The target was a type IV Mrr restriction endonuclease domain-containing protein from Gammaproteobacteria. Its binding site combined a helical face, bearing the nonpolar L94, F108, V109, L112 and M113 among charged residues such as R93, R105 and D110, with strand and loop residues from S208 to S216.

Target sequence: MLSNKVLDWMNKTGFPLEMKTALSFRKHSFDVYQSHCYKDYDSDKGREIDVLAIHIDQNSTGITDVSFVMECKASKKPWVVLKGEVLSDSYHRLNSFCIASDKGREAFVDKLMDHGLEHIRDYTETSKYAGYDFRQAMGGDHDPAYSAAVGVIKACLGYIQDRTHDLPDRLCYCFPVIVVDSPLFECSLNDSGELELQEVQRSCFNFSSYHPERVSTSVTVMTKTELDTFANDAEKIAVSIRKEFTERDKELFDKLRNRT

The starting design was an 82-residue minibinder: MSSSLSPYELELLEDGVEVFNFYSKHHDYVDDEDIIEGDKMITKIYDAIDNDKSNDEIRELLKEFLKHVYDVVFGFRRRRRR

Structure prediction before any mutation:
Amino acid sequence: MLSNKVLDWMNKTGFPLEMKTALSFRKHSFDVYQSHCYKDYDSDKGREIDVLAIHIDQNSTGITDVSFVMECKASKKPWVVLKGEVLSDSYHRLNSFCIASDKGREAFVDKLMDHGLEHIRDYTETSKYAGYDFRQAMGGDHDPAYSAAVGVIKACLGYIQDRTHDLPDRLCYCFPVIVVDSPLFECSLNDSGELELQEVQRSCFNFSSYHPERVSTSVTVMTKTELDTFANDAEKIAVSIRKEFTERDKELFDKLRNRT
Amino acid sequence: MSSSLSPYELELLEDGVEVFNFYSKHHDYVDDEDIIEGDKMITKIYDAIDNDKSNDEIRELLKEFLKHVYDVVFGFRRRRRR
């Protein structure tokens, strides 16, 4: 009887969703950590990342970091990504699809200047379909969608700070992700000015945070049924990022080896 | 003494200016300091083109502008503390 009460309590938490998220990523080339603690640079307090997946590449120096930070939101209420007008094809070439370290951003712009992002261009172009906002439908007094987005972005920033503390030149590419266990929708206006609502398993939205640092990036959101598909795609993205920045990563590796 | 950006580099410049101007009109995304700095970078690029500066110099100005746009619109920056 006690075990049933404990199980009932567990099923009311986010831990089952965290466990499923971690399981999906462990099927691929990731080191996966649950409830990973990081330093909150604002408050000197520890803060937990629900699921952290760090990409492993046996064929690289291991210096470049590609990571997925996932916030798991267990709720019975549905979620909605608000879709707006896509400005132009040129707009999404500059659109960020992840949060990067300082040197990661420099490398990204340098490769863009060299006639595009050969290995990752298709992934960066998907951001043109990003919504402009993310909300929980039929919600109560709080906006858990906003707090989830802020939380996952803070976690990405804290993780990058930890990875660059002793190696400021490290290339880091950190992807903010929200995982939900209730229905997810996209909502837009059609040409007639009527709302269209479509249930989806994965979406993304652009989000800006001003606390404590200003960050603007695309955030991926998905249902738990999409986890296995997304983990596979995340591995492909990570491999492609490593291909894109192979020369820069090797330059850093050689620079470190030559310091005596 | 004649210099020019490639067609691709001109496209990047135009894309960057378009994105920057769009977001600078929506003050919720862009601080006044960032707008002023971005406008100065744009002016420097076009002045460099008009004065036939070297391709290397113009490319570096474009690179710095695109980094600024990336940081303002899509990247992250630490706020200045007082």

Binder helices 1 and 3 lay against the helical face, while the end of helix 3 and the residues after it made backbone hydrogen bonds with target R214 and S216. All structures and outcomes here came from structure prediction, and no binding was measured. Each step mutated the working design, meaning the best binder up to that point, and was compared with it.

The first step combined Y8F, V19N and K63D, and was predicted to fall far short of the starting design. No reliable pose emerged, leaving only the old contacts to interpret. In binder helix 1, Y8 had hydrogen-bonded to the backbone of target L112 and G116, and V19 had rested against target Y91 and L94. In helix 3, K63 had formed a salt bridge with target D110. Removing a hydroxyl, making a nonpolar contact polar and setting acid against acid could each have hurt. The mutations were discarded.

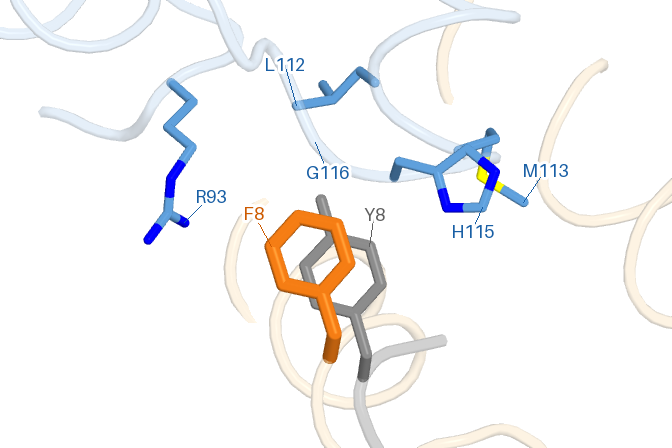
Y8F is shown with target R93, L112, M113, H115 and G116, with the old side chain in gray, the new one in orange and target residues in blue. These views use one predicted model apiece and draw its polar contacts as dashes; the text goes by what most predictions agree on, which may be fewer bonds.

For K63R and Y70F, both in helix 3, the computed result was tighter binding. Binder R63 preserved the salt bridge with target D110 and also reached M113. Binder Y70 had lain against target S96, R105 and F108, whereas F70 settled among L94, F108, V109 and L112. Losing the hydroxyl plausibly suited the ring to this nonpolar patch, although the two mutations were not tested separately. Both entered the working design.

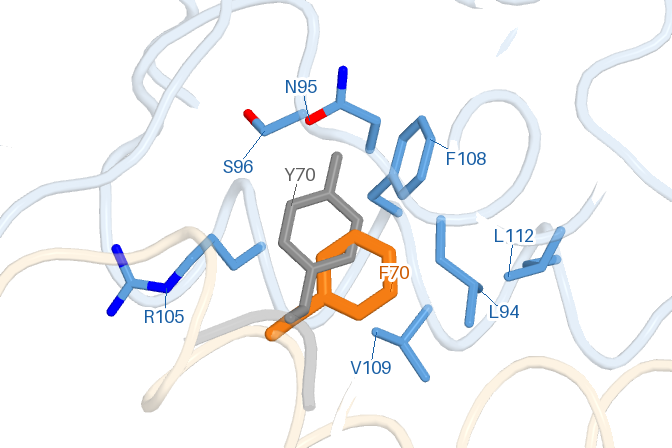
Y70F is shown with target L94, R105, F108, V109 and L112.

The predicted effect of L12I with F70H was weaker binding. In helix 1, binder L12 had touched target L112 and M113, but the β-branched I12 reached only L112. Binder H70 retained target F108 and V109, exchanging L94 and L112 for R105. Both changes reduced coverage of the nonpolar face, a possible reason for the decline, and neither was kept.

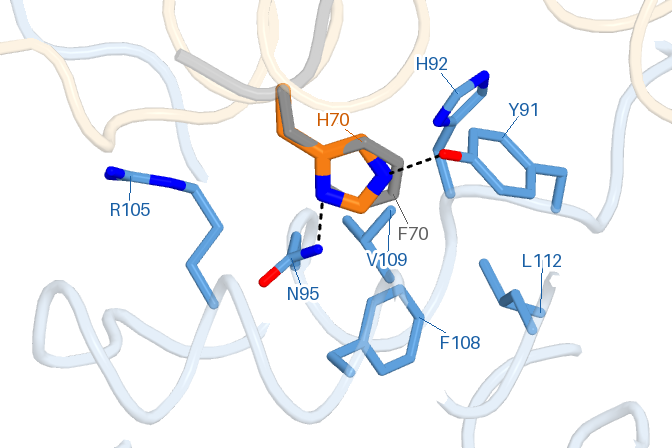
F70H is shown with target R105, F108, V109 and L112.

Y23H and F74Q together were expected to raise affinity. Binder Y23, in helix 1, had leaned on target Y91, while H23 found no lasting partner. Near the end of helix 3, F74 had contacted target L94, N95 and S96. Its replacement hydrogen-bonded to the backbone of target C98 and A100 and lay against R105, suggesting that an amide suited the exposed backbone of this loop. The pose also shifted, and binder V73 lost its backbone hydrogen bond to target S216, so the gain could not be assigned to one contact. The pair was carried forward.

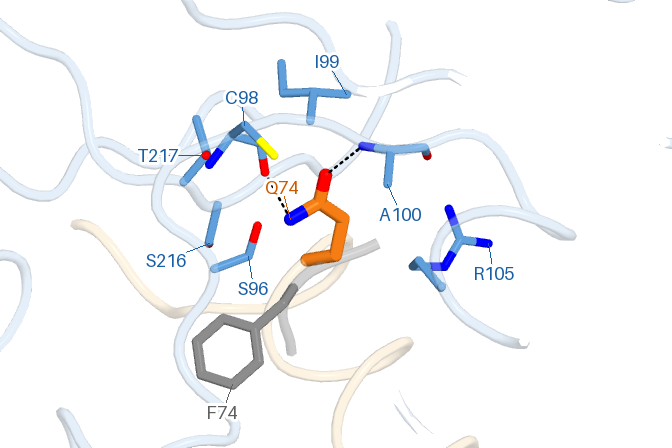
F74Q is shown with target S96, C98, I99, A100 and R105.

According to the model, L12M with Q74D probably impaired recognition severely. The variant could not be placed on the target with confidence. Aspartate is shorter than glutamine and lacks its side-chain hydrogen-bond donor, so it may have failed to engage the backbone of target C98 and A100. Methionine might also have disturbed the fit of binder position 12 against target L112 and M113. The working design was unchanged.

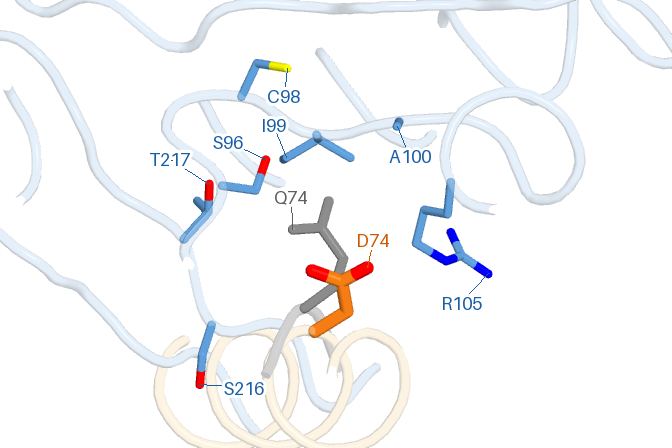
Q74D is shown with target C98, I99, A100 and R105, with the variant overlaid on the earlier design's pose.

Carrying L66K and R82Y, the design was modelled as a much weaker binder. In helix 3, L66 had sat against target V109 and M113, but K66 only grazed these residues and L112, and the pose moved. The binder's terminal residue, 82, had no stable contact in either form. A charge facing the nonpolar patch was therefore the likelier cause, and the pair was rejected.

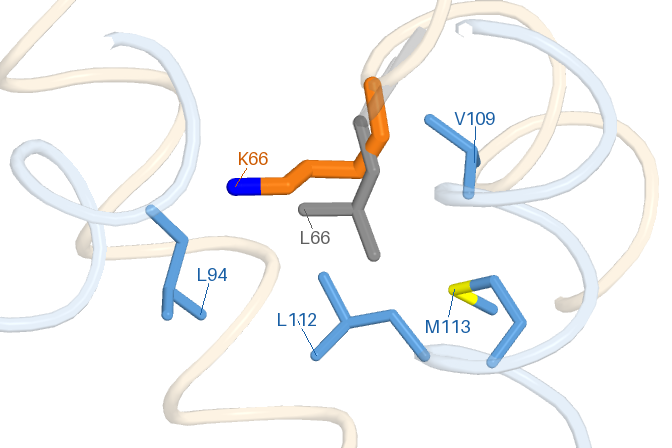
L66K is shown with target L94, V109, L112 and M113.

The substitutions G16I and R81Y were predicted to roughly match the working design. In helix 1, isoleucine turned a glancing contact with target L94 into direct packing, while binder position 81, in helix 4, remained disengaged. The contacts did not explain why the added packing brought no benefit. Neither mutation was adopted.

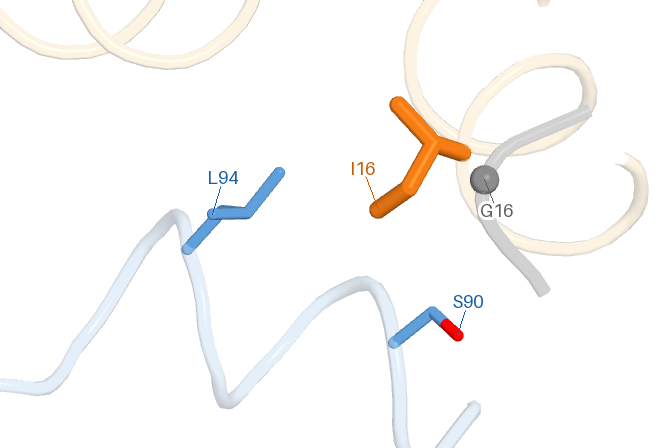
G16I is shown with target S90 and L94.

For L66K with R78K, the computed outcome was far weaker binding. The binder took a different pose, in which K66 had left target V109 and merely brushed M113 and D114. Binder position 78, in helix 4, made no steady contact before or after. L66K had now accompanied a large predicted loss alongside different, non-contacting mutations, strengthening the inference that this position needed a nonpolar side chain. The variant was dropped.

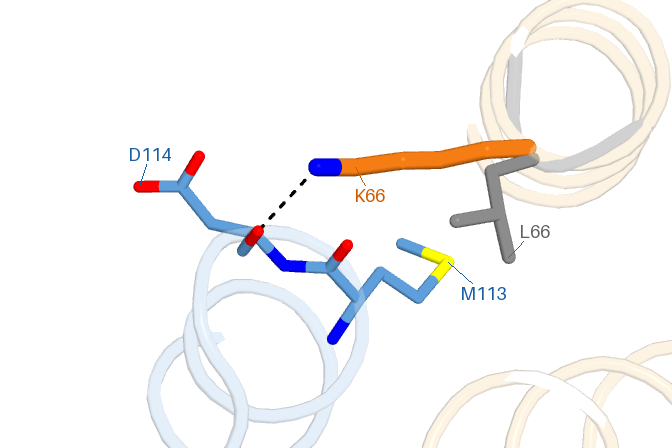
L66K is shown with target M113 and D114, with the old binder overlaid on the new pose.

With D15E and V73L, binding was predicted to become stronger. In helix 1, the longer E15 maintained the salt bridge that D15 had made with target R93. In helix 3, V73 had only skimmed target N95 and S216, whereas L73 restored the backbone hydrogen bond with S216. Since that bond involved main-chain atoms, leucine may have helped indirectly by seating the helix end against the target strand. Both mutations were retained, their separate contributions unresolved.

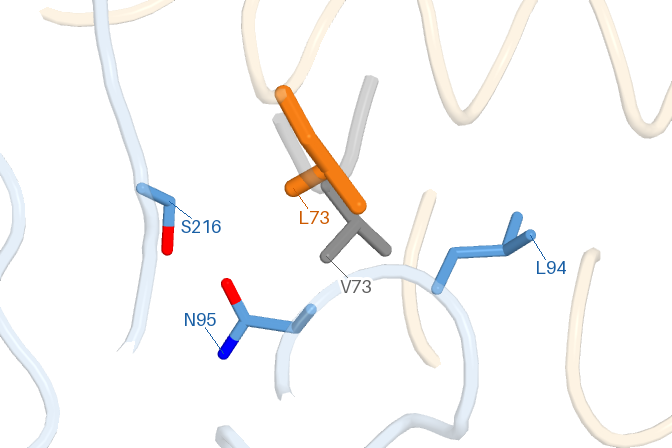
V73L is shown with target L94, N95 and S216.

E11P and Q74E were expected to lower affinity sharply. Binder E11 had been in marginal contact with target R93, and P11 had none. Binder E74 gained a salt bridge with target R105 but lost the hydrogen bonds to the C98 and A100 backbone, and the pose shifted. As with aspartate, the loss of the amide donor offered an explanation, although proline could also have distorted helix 1. Neither change was kept.

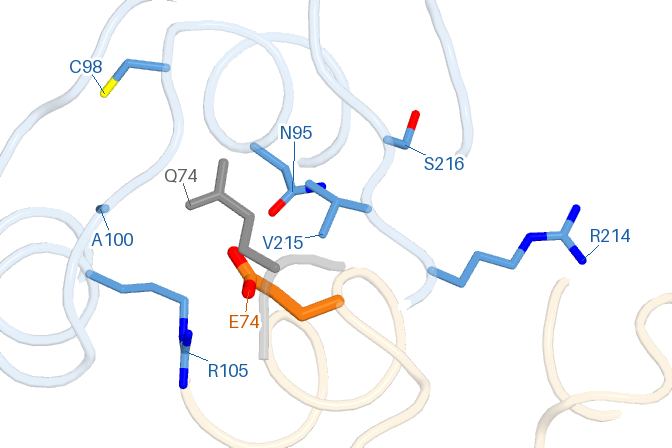
Q74E is shown with target C98, A100 and R105.

In the model, Y8H, Y29F and F76A together probably enhanced recognition. Binder H8 kept the hydrogen bond to the target L112 backbone and added contact with H115. In the loop after helix 1, Y29 had lain along target S208, S209 and Y210, with a backbone hydrogen bond to R214. F29 gave up that bond and nestled against target Y210, R214, V215 and S216. In helix 4, F76A removed a contact with target E213, leaving an alanine that scarcely reached R105. The reseated ring at binder position 29 was a plausible contributor, but was not isolated. All three mutations joined the working design.

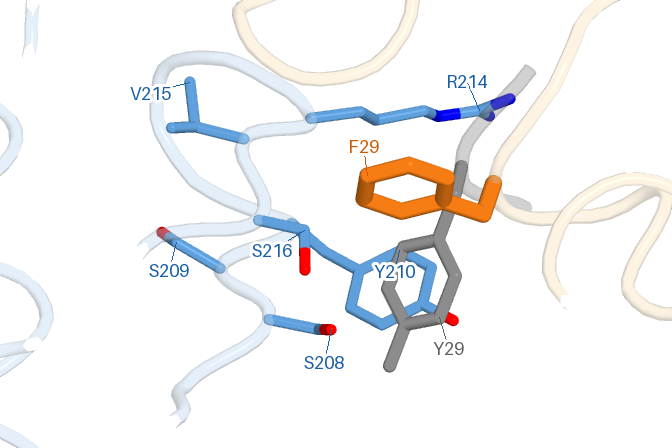
Y29F is shown with target S208, S209, Y210, R214, V215 and S216.

Bearing E9Q and H26M, the design was expected to bind about as well as before. Binder position 9, in helix 1, stayed out of contact. In the following loop, M26 reached target Y210, which H26 had not engaged, and binder H27 gained a backbone hydrogen bond to the same residue. The loss of a salt bridge between binder R82 and target D42 may have offset these additions. The mutations were set aside.

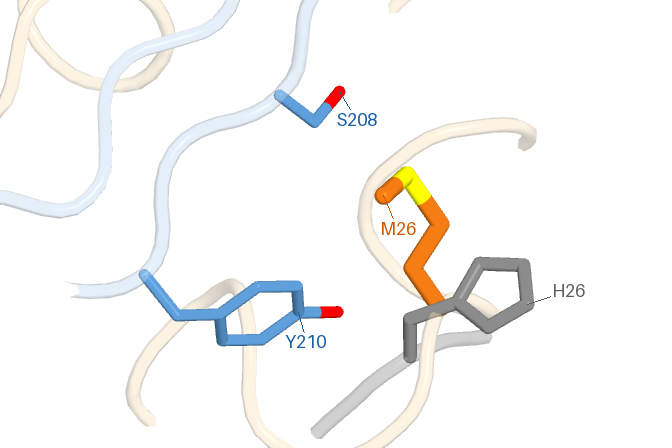
H26M is shown with target S208 and Y210.

The set F29W, K67R and L73A was predicted to underperform the working design. Of the target residues that binder F29 had touched, the bulkier W29 retained only R214. Binder A73 kept the backbone hydrogen bond with target S216 but no longer reached L94. In helix 3, K67R traded a salt bridge with target D102 for bridges with E106 and D110. Poorer packing at binder positions 29 and 73 may have outweighed those charge pairs, and the set was discarded.

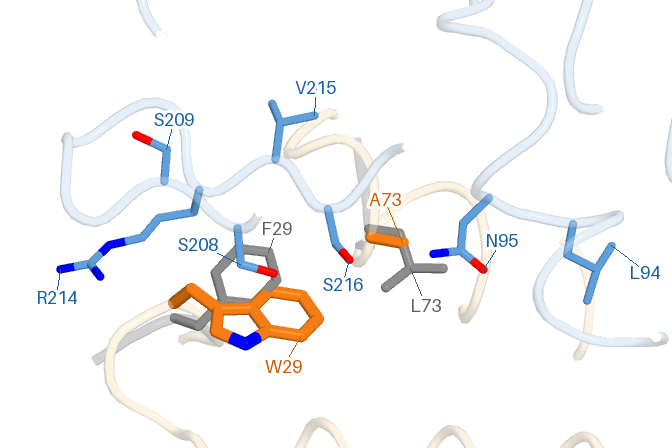
F29W and L73A are shown with target L94, N95, R214, V215 and S216.

For K25N and K67L, computed binding was essentially unaltered. Binder position 25, in helix 1, had no consistent target contact in either form. Binder L67 lay against target R105, E106 and V109, giving up the lysine's salt bridge with D102 but also its proximity to the like charge of R105. These effects may have cancelled, and the working design was left as it stood.

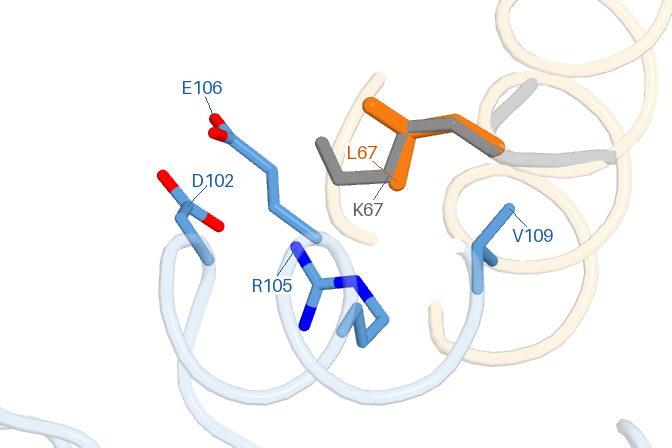
K67L is shown with target D102, R105, E106 and V109.

The best design overall came from the eleventh step and carried Y8H, D15E, Y23H, Y29F, K63R, Y70F, V73L, F74Q and F76A. It was predicted to bind far better than the starting design, with a confidently modelled interface.

Final sequence: MSSSLSPHELELLEEGVEVFNFHSKHHDFVDDEDIIEGDKMITKIYDAIDNDKSNDEIRELLREFLKHVFDVLQGARRRRRR

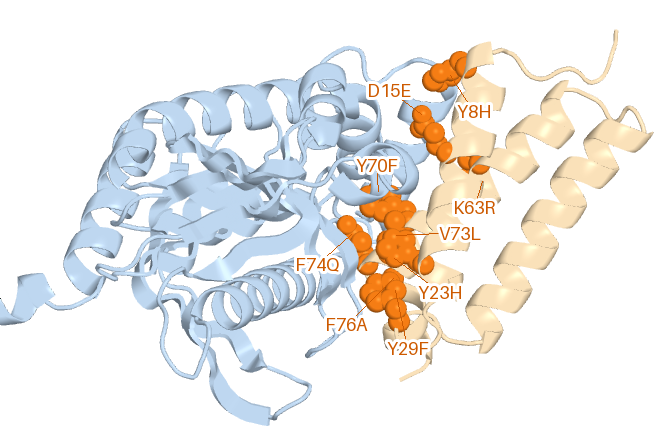
The final complex is shown with the target in pale blue, the binder in pale orange and side chains that differ from the start as orange spheres.

Taken together, and with the caution that mutations were always tested in groups, the predictions favored nonpolar coverage of target L94, F108, V109, L112 and M113 by binder L12, L66, F70 and L73. Beside this core, they favored a neutral amide at binder position 74 for the backbone of target C98 and A100, phenylalanine at 29 against target Y210 and R214 to S216, and a main-chain hydrogen bond from 73 to target S216. At the rim, the preferred designs had a hydrogen-bond donor at binder position 8 for the target L112 backbone, an acid at 15 for target R93 and a base at 63 for target D110, while position 67 tolerated lysine or leucine. The predictions argued most consistently against lysine at binder position 66 and acids at 74, and more tentatively against histidine at 70, tryptophan at 29, alanine at 73 and proline within helix 1.